# Reading a minibinder interface on an ArsR regulator

The starting design is a 94-residue helical minibinder set against an ArsR family transcriptional regulator from Bacillota, possibly just one domain of it. Every structure and every effect on binding described here comes from computation, not from experiment.

Target sequence: MGNSEEKLDYYFKVLSNRIRRNILLLLEEESLCAGDIIKHFDLTGATISYHLKVLTKSKILVRKKQGLTVYYSLNQPEWEYIKNWFKCG

Starting binder: MSEEEVEEAVEGLIKAIKEGNKKAFVEALEKLAKLNEEASEEVKEALKYFKKYAKEKLPGKASGPAKFMVRGLLNFDPDQPKDMVEVFKLLMRR

The predicted pose of the binder on its target:
């Protein structure tokens, strides 16, 4: 926790993008593959894939293979950890 | 008229940060986002000034909700106050 301000800045930068926030809201209650996520936006698949990569690298999302398909979901422990900074401070 | 309302909303942000009052903070941001529809230049200038003020005058050792609020304000685009409102609402969801 020695650089908690840098970590907060990082998360605010990740969450500052409207598309990434909308992806998170979409995944709040379910897992979806990239194809299903793309269908909710009027954007290219490449653009959505970029945002999924940013969210996965930040550990806010996780990728899981289920058969031949990769699904995205919220990393609930990490997401709750982020929200707890706001609650606990 | 609208300048006075913008000033009041910024004063609300400052008070909320000092008190650690998350609800009041979001309410003040919502007021600024709404005012931005009619007085975008005034809101933009007020948020630029407040962002500079927060960097220079608010304590760097703020903790808990106040620290979170200050870091959020320092990282938002003053031309897009709705993004900040939406980020804080997202973090407050159950």

Binder helix 4 lies along the target's Glu5, Leu8, Asp9 and Phe12. Helix 5 covers target Phe12, Leu15, Arg21, Leu25 and Trp79, while helices 2, 4 and 5 all meet target Phe86. Each round makes swaps in the current lead, the best binder so far, beginning with this one.

## Round 1

Problem: What follows from p.Lys22Gln, p.Arg71Leu and p.Asp83Phe?

Solution: The variant scores far below the starting design and has no reliable pose. Binder Lys22 rests on target Phe86, while Arg71 and Asp83 form salt bridges with target Asp9 and Arg21. Uncharged replacements cannot make those bridges, a plausible cost.

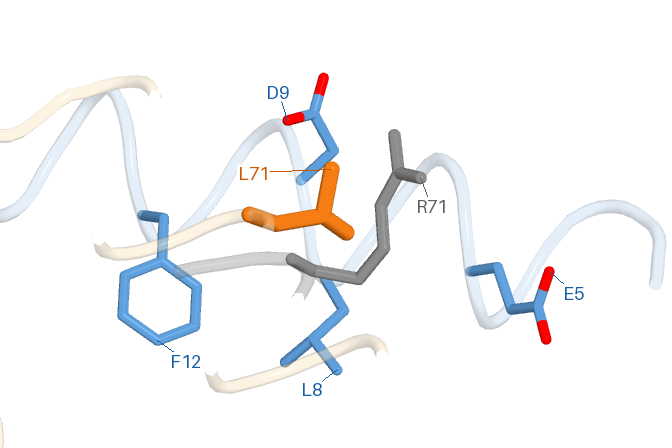
The p.Arg71Leu swap near target Glu5, Leu8, Asp9 and Phe12, with the old side chain gray, the new orange and target residues blue. Only one of the repeated predictions is pictured each time, with dashes for its possible hydrogen bonds; some don't hold up in repeat predictions, and the text doesn't count them.

## Round 2

Problem: How do p.Lys22Ile, p.Gly72Asp and p.Glu86Tyr fare?

Solution: Predicted binding is far weaker, and the binder's placement is uncertain. Aspartate may sit poorly where Gly72 grazes the target's nonpolar Phe12, and tyrosine cannot reproduce Glu86's salt bridge to target Arg21.

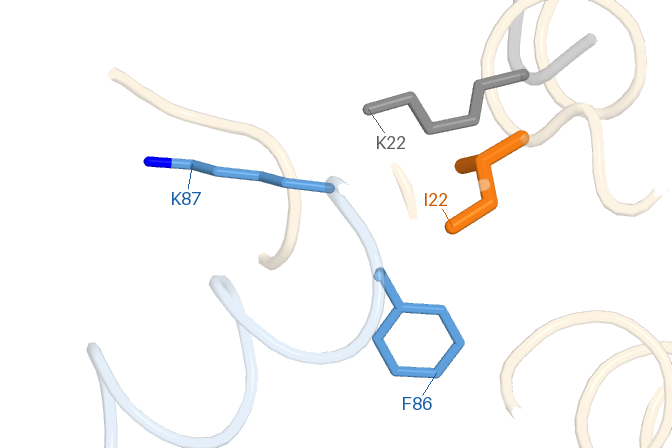
The p.Lys22Ile swap beside target Phe86 and Lys87.

## Round 3

Problem: What about p.Arg71Met, p.Glu86Gly and p.Leu90Phe?

Solution: This design is predicted to bind far worse, with no dependable model of the complex. Binder positions 71 and 86 lose their charges, glycine tends to loosen helices, and phenylalanine may crowd Leu90's place against target Arg21, Leu25 and Trp79.

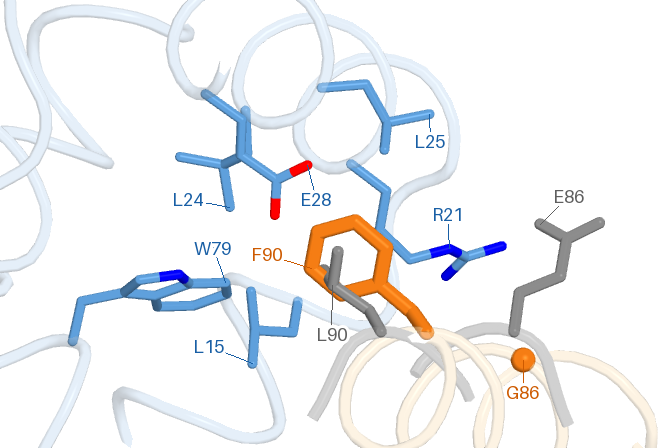
The p.Leu90Phe and p.Glu86Gly swaps near target Arg21, Leu25 and Trp79.

## Round 4

Problem: What happens with p.Arg71Lys and p.Gly72Leu?

Solution: The pair scores below the current lead. Lys71 keeps the bridge to target Asp9 but loses Leu8. Leu72 packs against target Phe12 while binder Phe88 leaves it, suggesting that added bulk displaces existing packing.

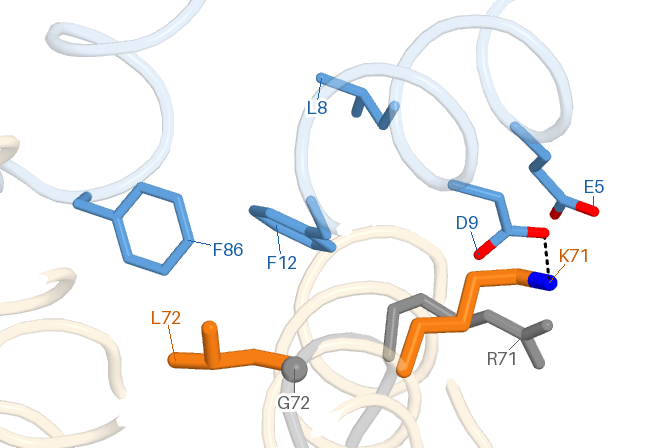
The p.Arg71Lys and p.Gly72Leu swaps beside target Leu8, Asp9 and Phe12.

## Round 5

Problem: Where do p.Glu86Leu and p.Leu91Tyr leave the design?

Solution: It scores far below the current lead, without a trustworthy pose. Leucine removes a charge partner of target Arg21, and tyrosine may be too large for Leu91's spot against target Phe12 and Trp79.

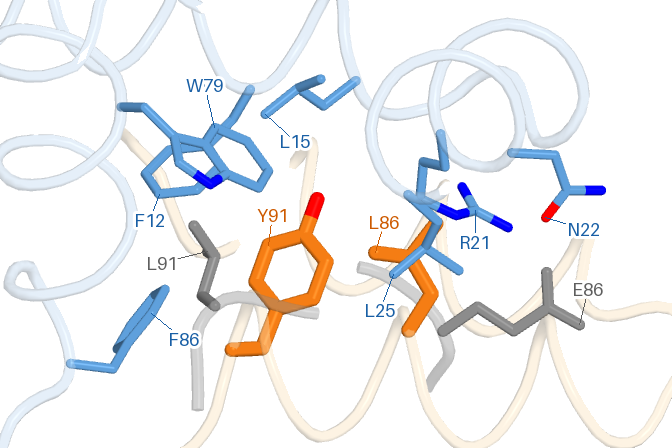
The p.Leu91Tyr and p.Glu86Leu swaps near target Phe12, Arg21 and Trp79.

## Round 6

Problem: What do p.Asn75Gln and p.Val87Ala do?

Solution: Predicted binding is weaker. The longer Gln75 still touches target Asp9 but lacks asparagine's hydrogen bond. Ala87 loses target Phe12 and only brushes Leu15 and Arg21. Either loss could matter, and the starting design remains the lead.

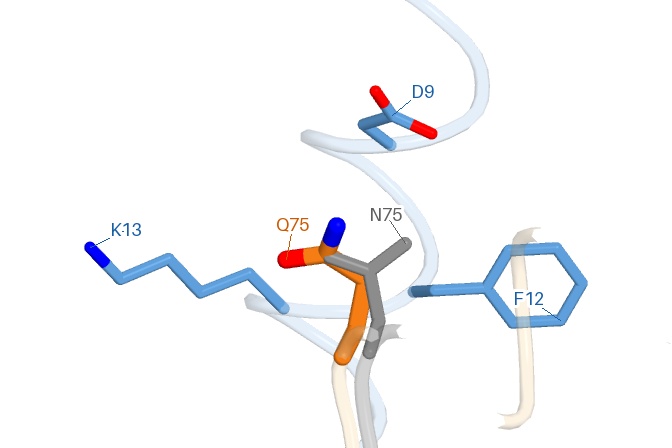
The p.Asn75Gln swap beside target Asp9, Phe12 and Lys13.

## Round 7

Problem: How do p.Lys22Ser, p.Lys57Tyr and p.Phe68Met fare?

Solution: The variant scores above the starting design, and all three swaps carry forward. Ser22 adds a hydrogen bond to the backbone of target Phe86, whose residue now also meets binder Val26 and Pro65. Flexible Met68 retains phenylalanine's contacts with target Leu8, Phe12, Trp85 and Phe86, while position 57 makes no lasting contact. A closer fit around Phe86 may explain the gain, but no swap is tested alone.

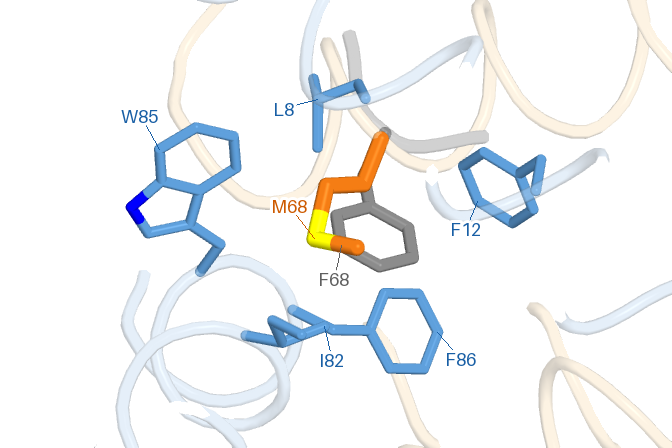
The p.Phe68Met swap among target Leu8, Phe12, Trp85 and Phe86.

## Round 8

Problem: What follows from p.Leu91Ala and p.Arg94Asp?

Solution: The design is predicted to bind far worse than the current lead. Ala91 keeps target Phe86 but loses Phe12 and Lys83. Asp94 trades a backbone hydrogen bond with target Lys83 for a salt bridge to Lys87, which apparently cannot offset the losses.

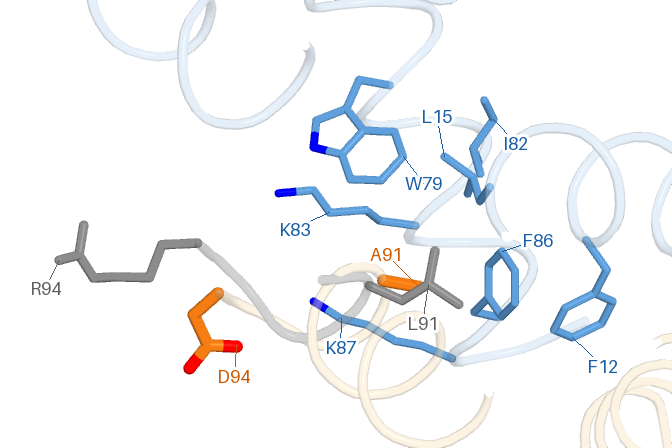
The p.Leu91Ala and p.Arg94Asp swaps near target Phe12, Lys83, Phe86 and Lys87.

## Round 9

Problem: What happens with p.Arg71Glu and p.Glu86Lys?

Solution: Predicted binding is far weaker. Glu71 puts negative charge beside target Asp9, where arginine formed a salt bridge. Lys86 hardly reaches target Arg21, against which glutamate packed. Repulsion is a likely factor at both sites.

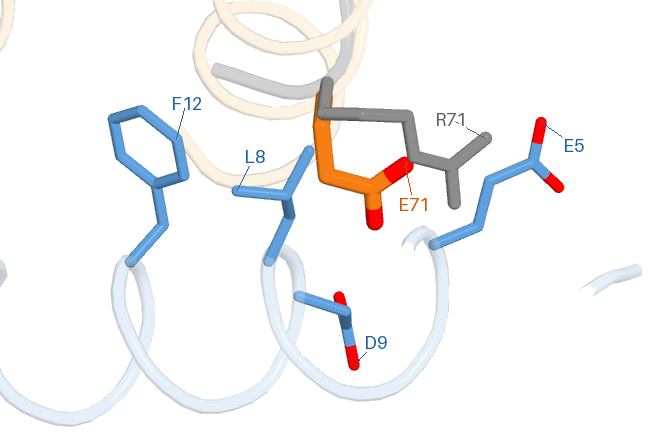
The p.Arg71Glu swap beside target Glu5, Leu8, Asp9 and Phe12.

## Round 10

Problem: What about p.Leu58Asn and p.Phe88Leu?

Solution: These score below the current lead. Loop position 58 stays clear of the target. Leu88 still touches target Phe12 and Phe86, but binder Met69 loses Phe86 and Leu91 shifts from Phe12 to Trp79. The larger ring may support this cluster better.

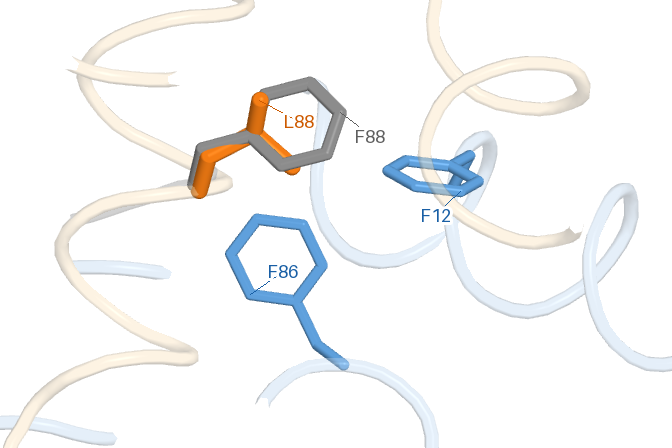
The p.Phe88Leu swap near target Phe12 and Phe86.

## Round 11

Problem: How do p.Asn75Ile and p.Arg94Tyr affect the design?

Solution: It is predicted to bind far worse. Ile75 extends its packing to target Lys13 but cannot hydrogen-bond to Asp9. Tyr94 merely skims target Lys83 and Lys87, losing the backbone hydrogen bond with Lys83. Those polar links seem worth more than the added packing.

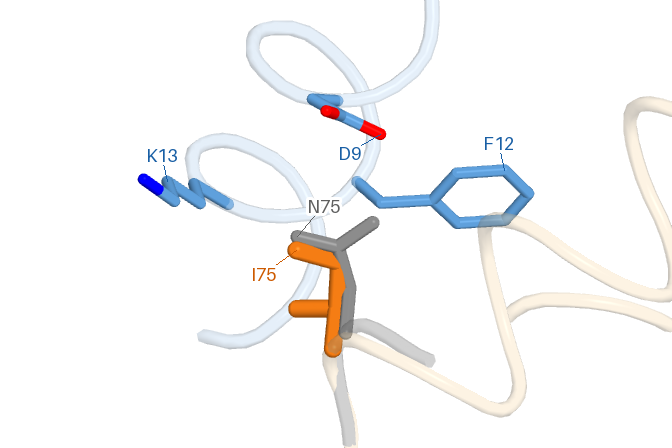
The p.Asn75Ile swap beside target Asp9, Phe12 and Lys13.

## Round 12

Problem: What do p.Glu45Lys and p.Lys67Leu do?

Solution: Predicted binding is stronger, and both swaps join the current lead. Lys67 only grazes target Ser4 and Leu8 in the previous lead, whereas Leu67 packs against Leu8, a natural nonpolar match. Binder Gly64 gains a backbone hydrogen bond with target Trp85, and Met84 reaches Phe12 as Leu91 leaves it. Position 45 lies off the interface, though its contribution cannot be excluded.

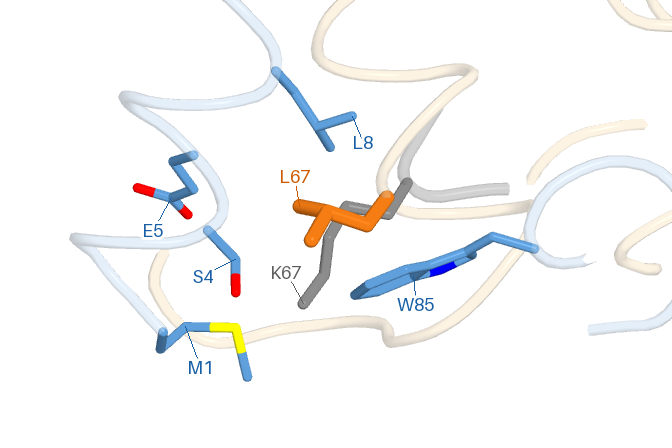
The p.Lys67Leu swap near target Ser4, Glu5, Leu8 and Trp85.

## Round 13

Problem: Where do p.Met69Phe and p.Met92Asp leave the design?

Solution: It scores below the current lead. Both new residues still touch target Phe86, but binder Ser22's hydrogen bond and Val26's packing there disappear. Extra bulk, or charge beside the ring, may disturb the fit.

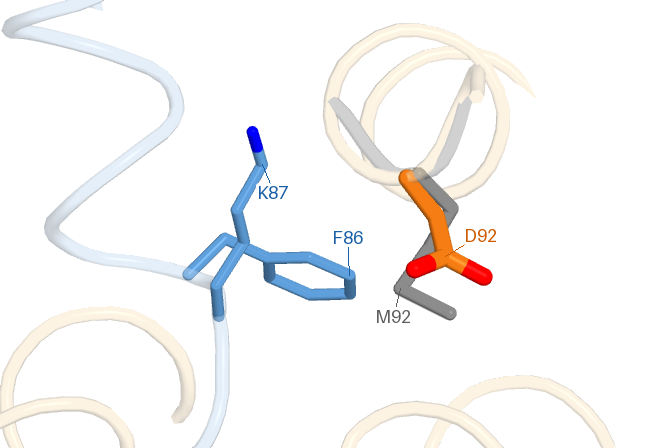
The p.Met92Asp swap beside target Phe86 and Lys87.

## Round 14

Problem: What follows from p.Val26Arg, p.Leu91Phe and p.Arg93Glu?

Solution: Predicted binding is far weaker, and no pose is convincing. Arginine brings charge where Val26 meets target Phe86, and phenylalanine enlarges Leu91 beside target Trp79 and Lys83. Glu93 may repel target Glu28, the salt-bridge partner of Arg93.

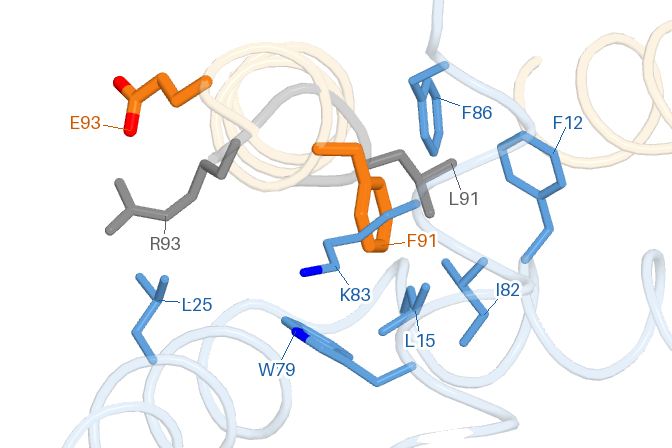
The p.Leu91Phe and p.Arg93Glu swaps near target Leu25, Trp79, Lys83 and Phe86.

## Round 15

Problem: How do p.Met69Leu and p.Glu86Trp fare?

Solution: The pair scores far below the current lead. Trp86 spreads beyond target Arg21 to Arg18, Asn22 and Leu25. Leu69 keeps target Phe86, but binder Val26 and Pro65 lose it, and Gly64's hydrogen bond goes. New contacts at one edge may cost fit at another.

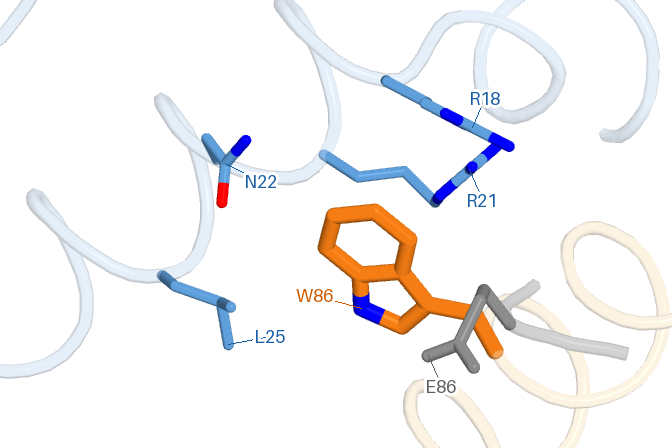
The p.Glu86Trp swap against target Arg18, Arg21, Asn22 and Leu25.

## Round 16

Problem: What happens with p.Gly72Tyr, p.Asp83Asn and p.Glu86Trp?

Solution: The variant is predicted to bind far worse and cannot be placed reliably. Both acids facing target Arg21 are gone, including Asp83, which forms the salt bridge and touches target Ser16. Tyr72 may also crowd target Phe12.

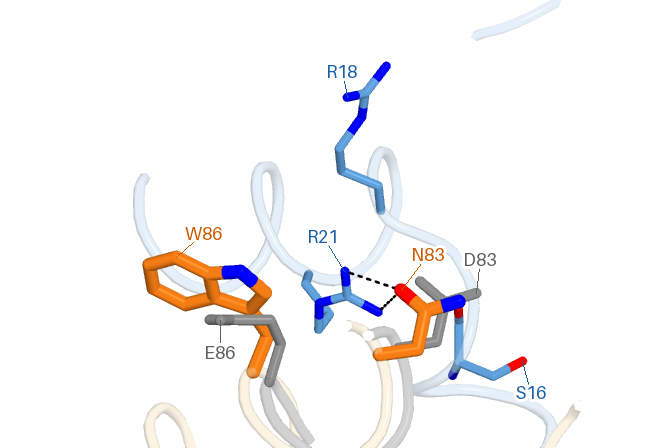
The p.Asp83Asn and p.Glu86Trp swaps near target Ser16, Arg18 and Arg21.

## Round 17

Problem: What do p.Met1Ser and p.Ser40Pro do?

Solution: The design scores above the current lead, and both swaps are kept. Neither position, at the amino terminus or in helix 3, touches the target steadily, and binder Gly64 loses its hydrogen bond with target Trp85. The contacts do not explain this gain.

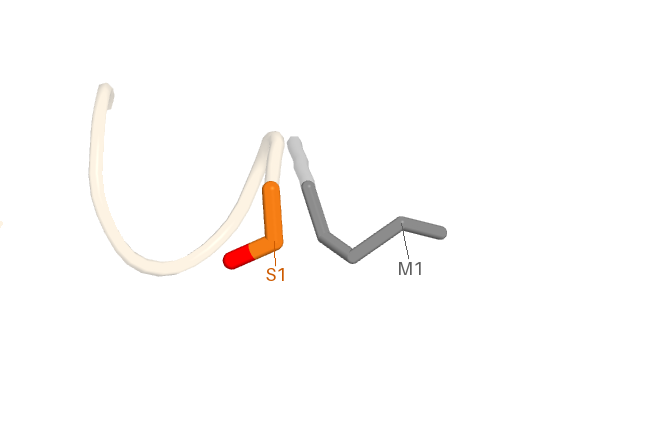
The p.Met1Ser swap, with no target residue near enough to draw.

## What this target wants from a binder

The best design combines the swaps of rounds 7, 12 and 17. It scores far above the start, with a confidently modelled interface.

Final binder: SSEEEVEEAVEGLIKAIKEGNSKAFVEALEKLAKLNEEAPEEVKKALKYFKKYAKEYLPGKASGPALMMVRGLLNFDPDQPKDMVEVFKLLMRR

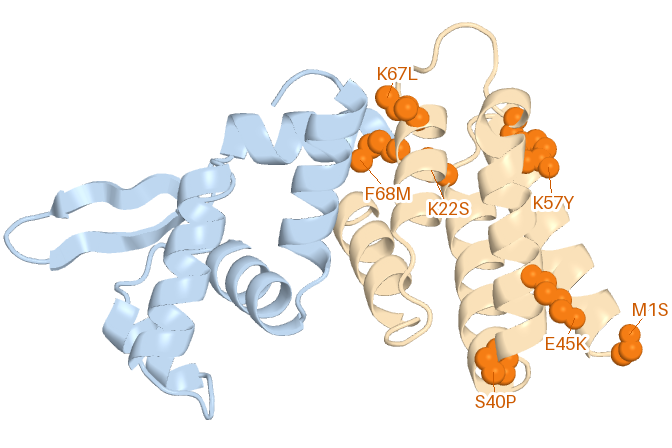
The final complex, with the target pale blue, the binder pale orange and side chains changed from the start as orange spheres.

Because swaps come in groups, each position's preference is an inference. The predictions favor close nonpolar packing around target Phe12 and Phe86. Binder Met68 and Phe88 touch both. Met84 and Val87 add cover on Phe12, while Phe25, Val26, Pro65, Met69, Leu91 and Met92 surround Phe86, with small, polar Ser22 bonding to its backbone. Leucines suit binder position 67, against target Leu8 and Trp85, and position 90, against Leu25 and Trp79.

Around this core, the predictions favor matched polar partners: binder Arg71 and Asn75 for target Asp9, the acidic Asp83 and Glu86 near target Arg21, and Arg93 for target Glu28.

They disfavor removing or reversing those charges, replacing Gly72 with something larger, shrinking Val87 or Phe88, and making Leu91 either tiny or aromatic. Extra contacts alone do not ensure stronger predicted binding, especially when existing packing or hydrogen bonds are lost in exchange.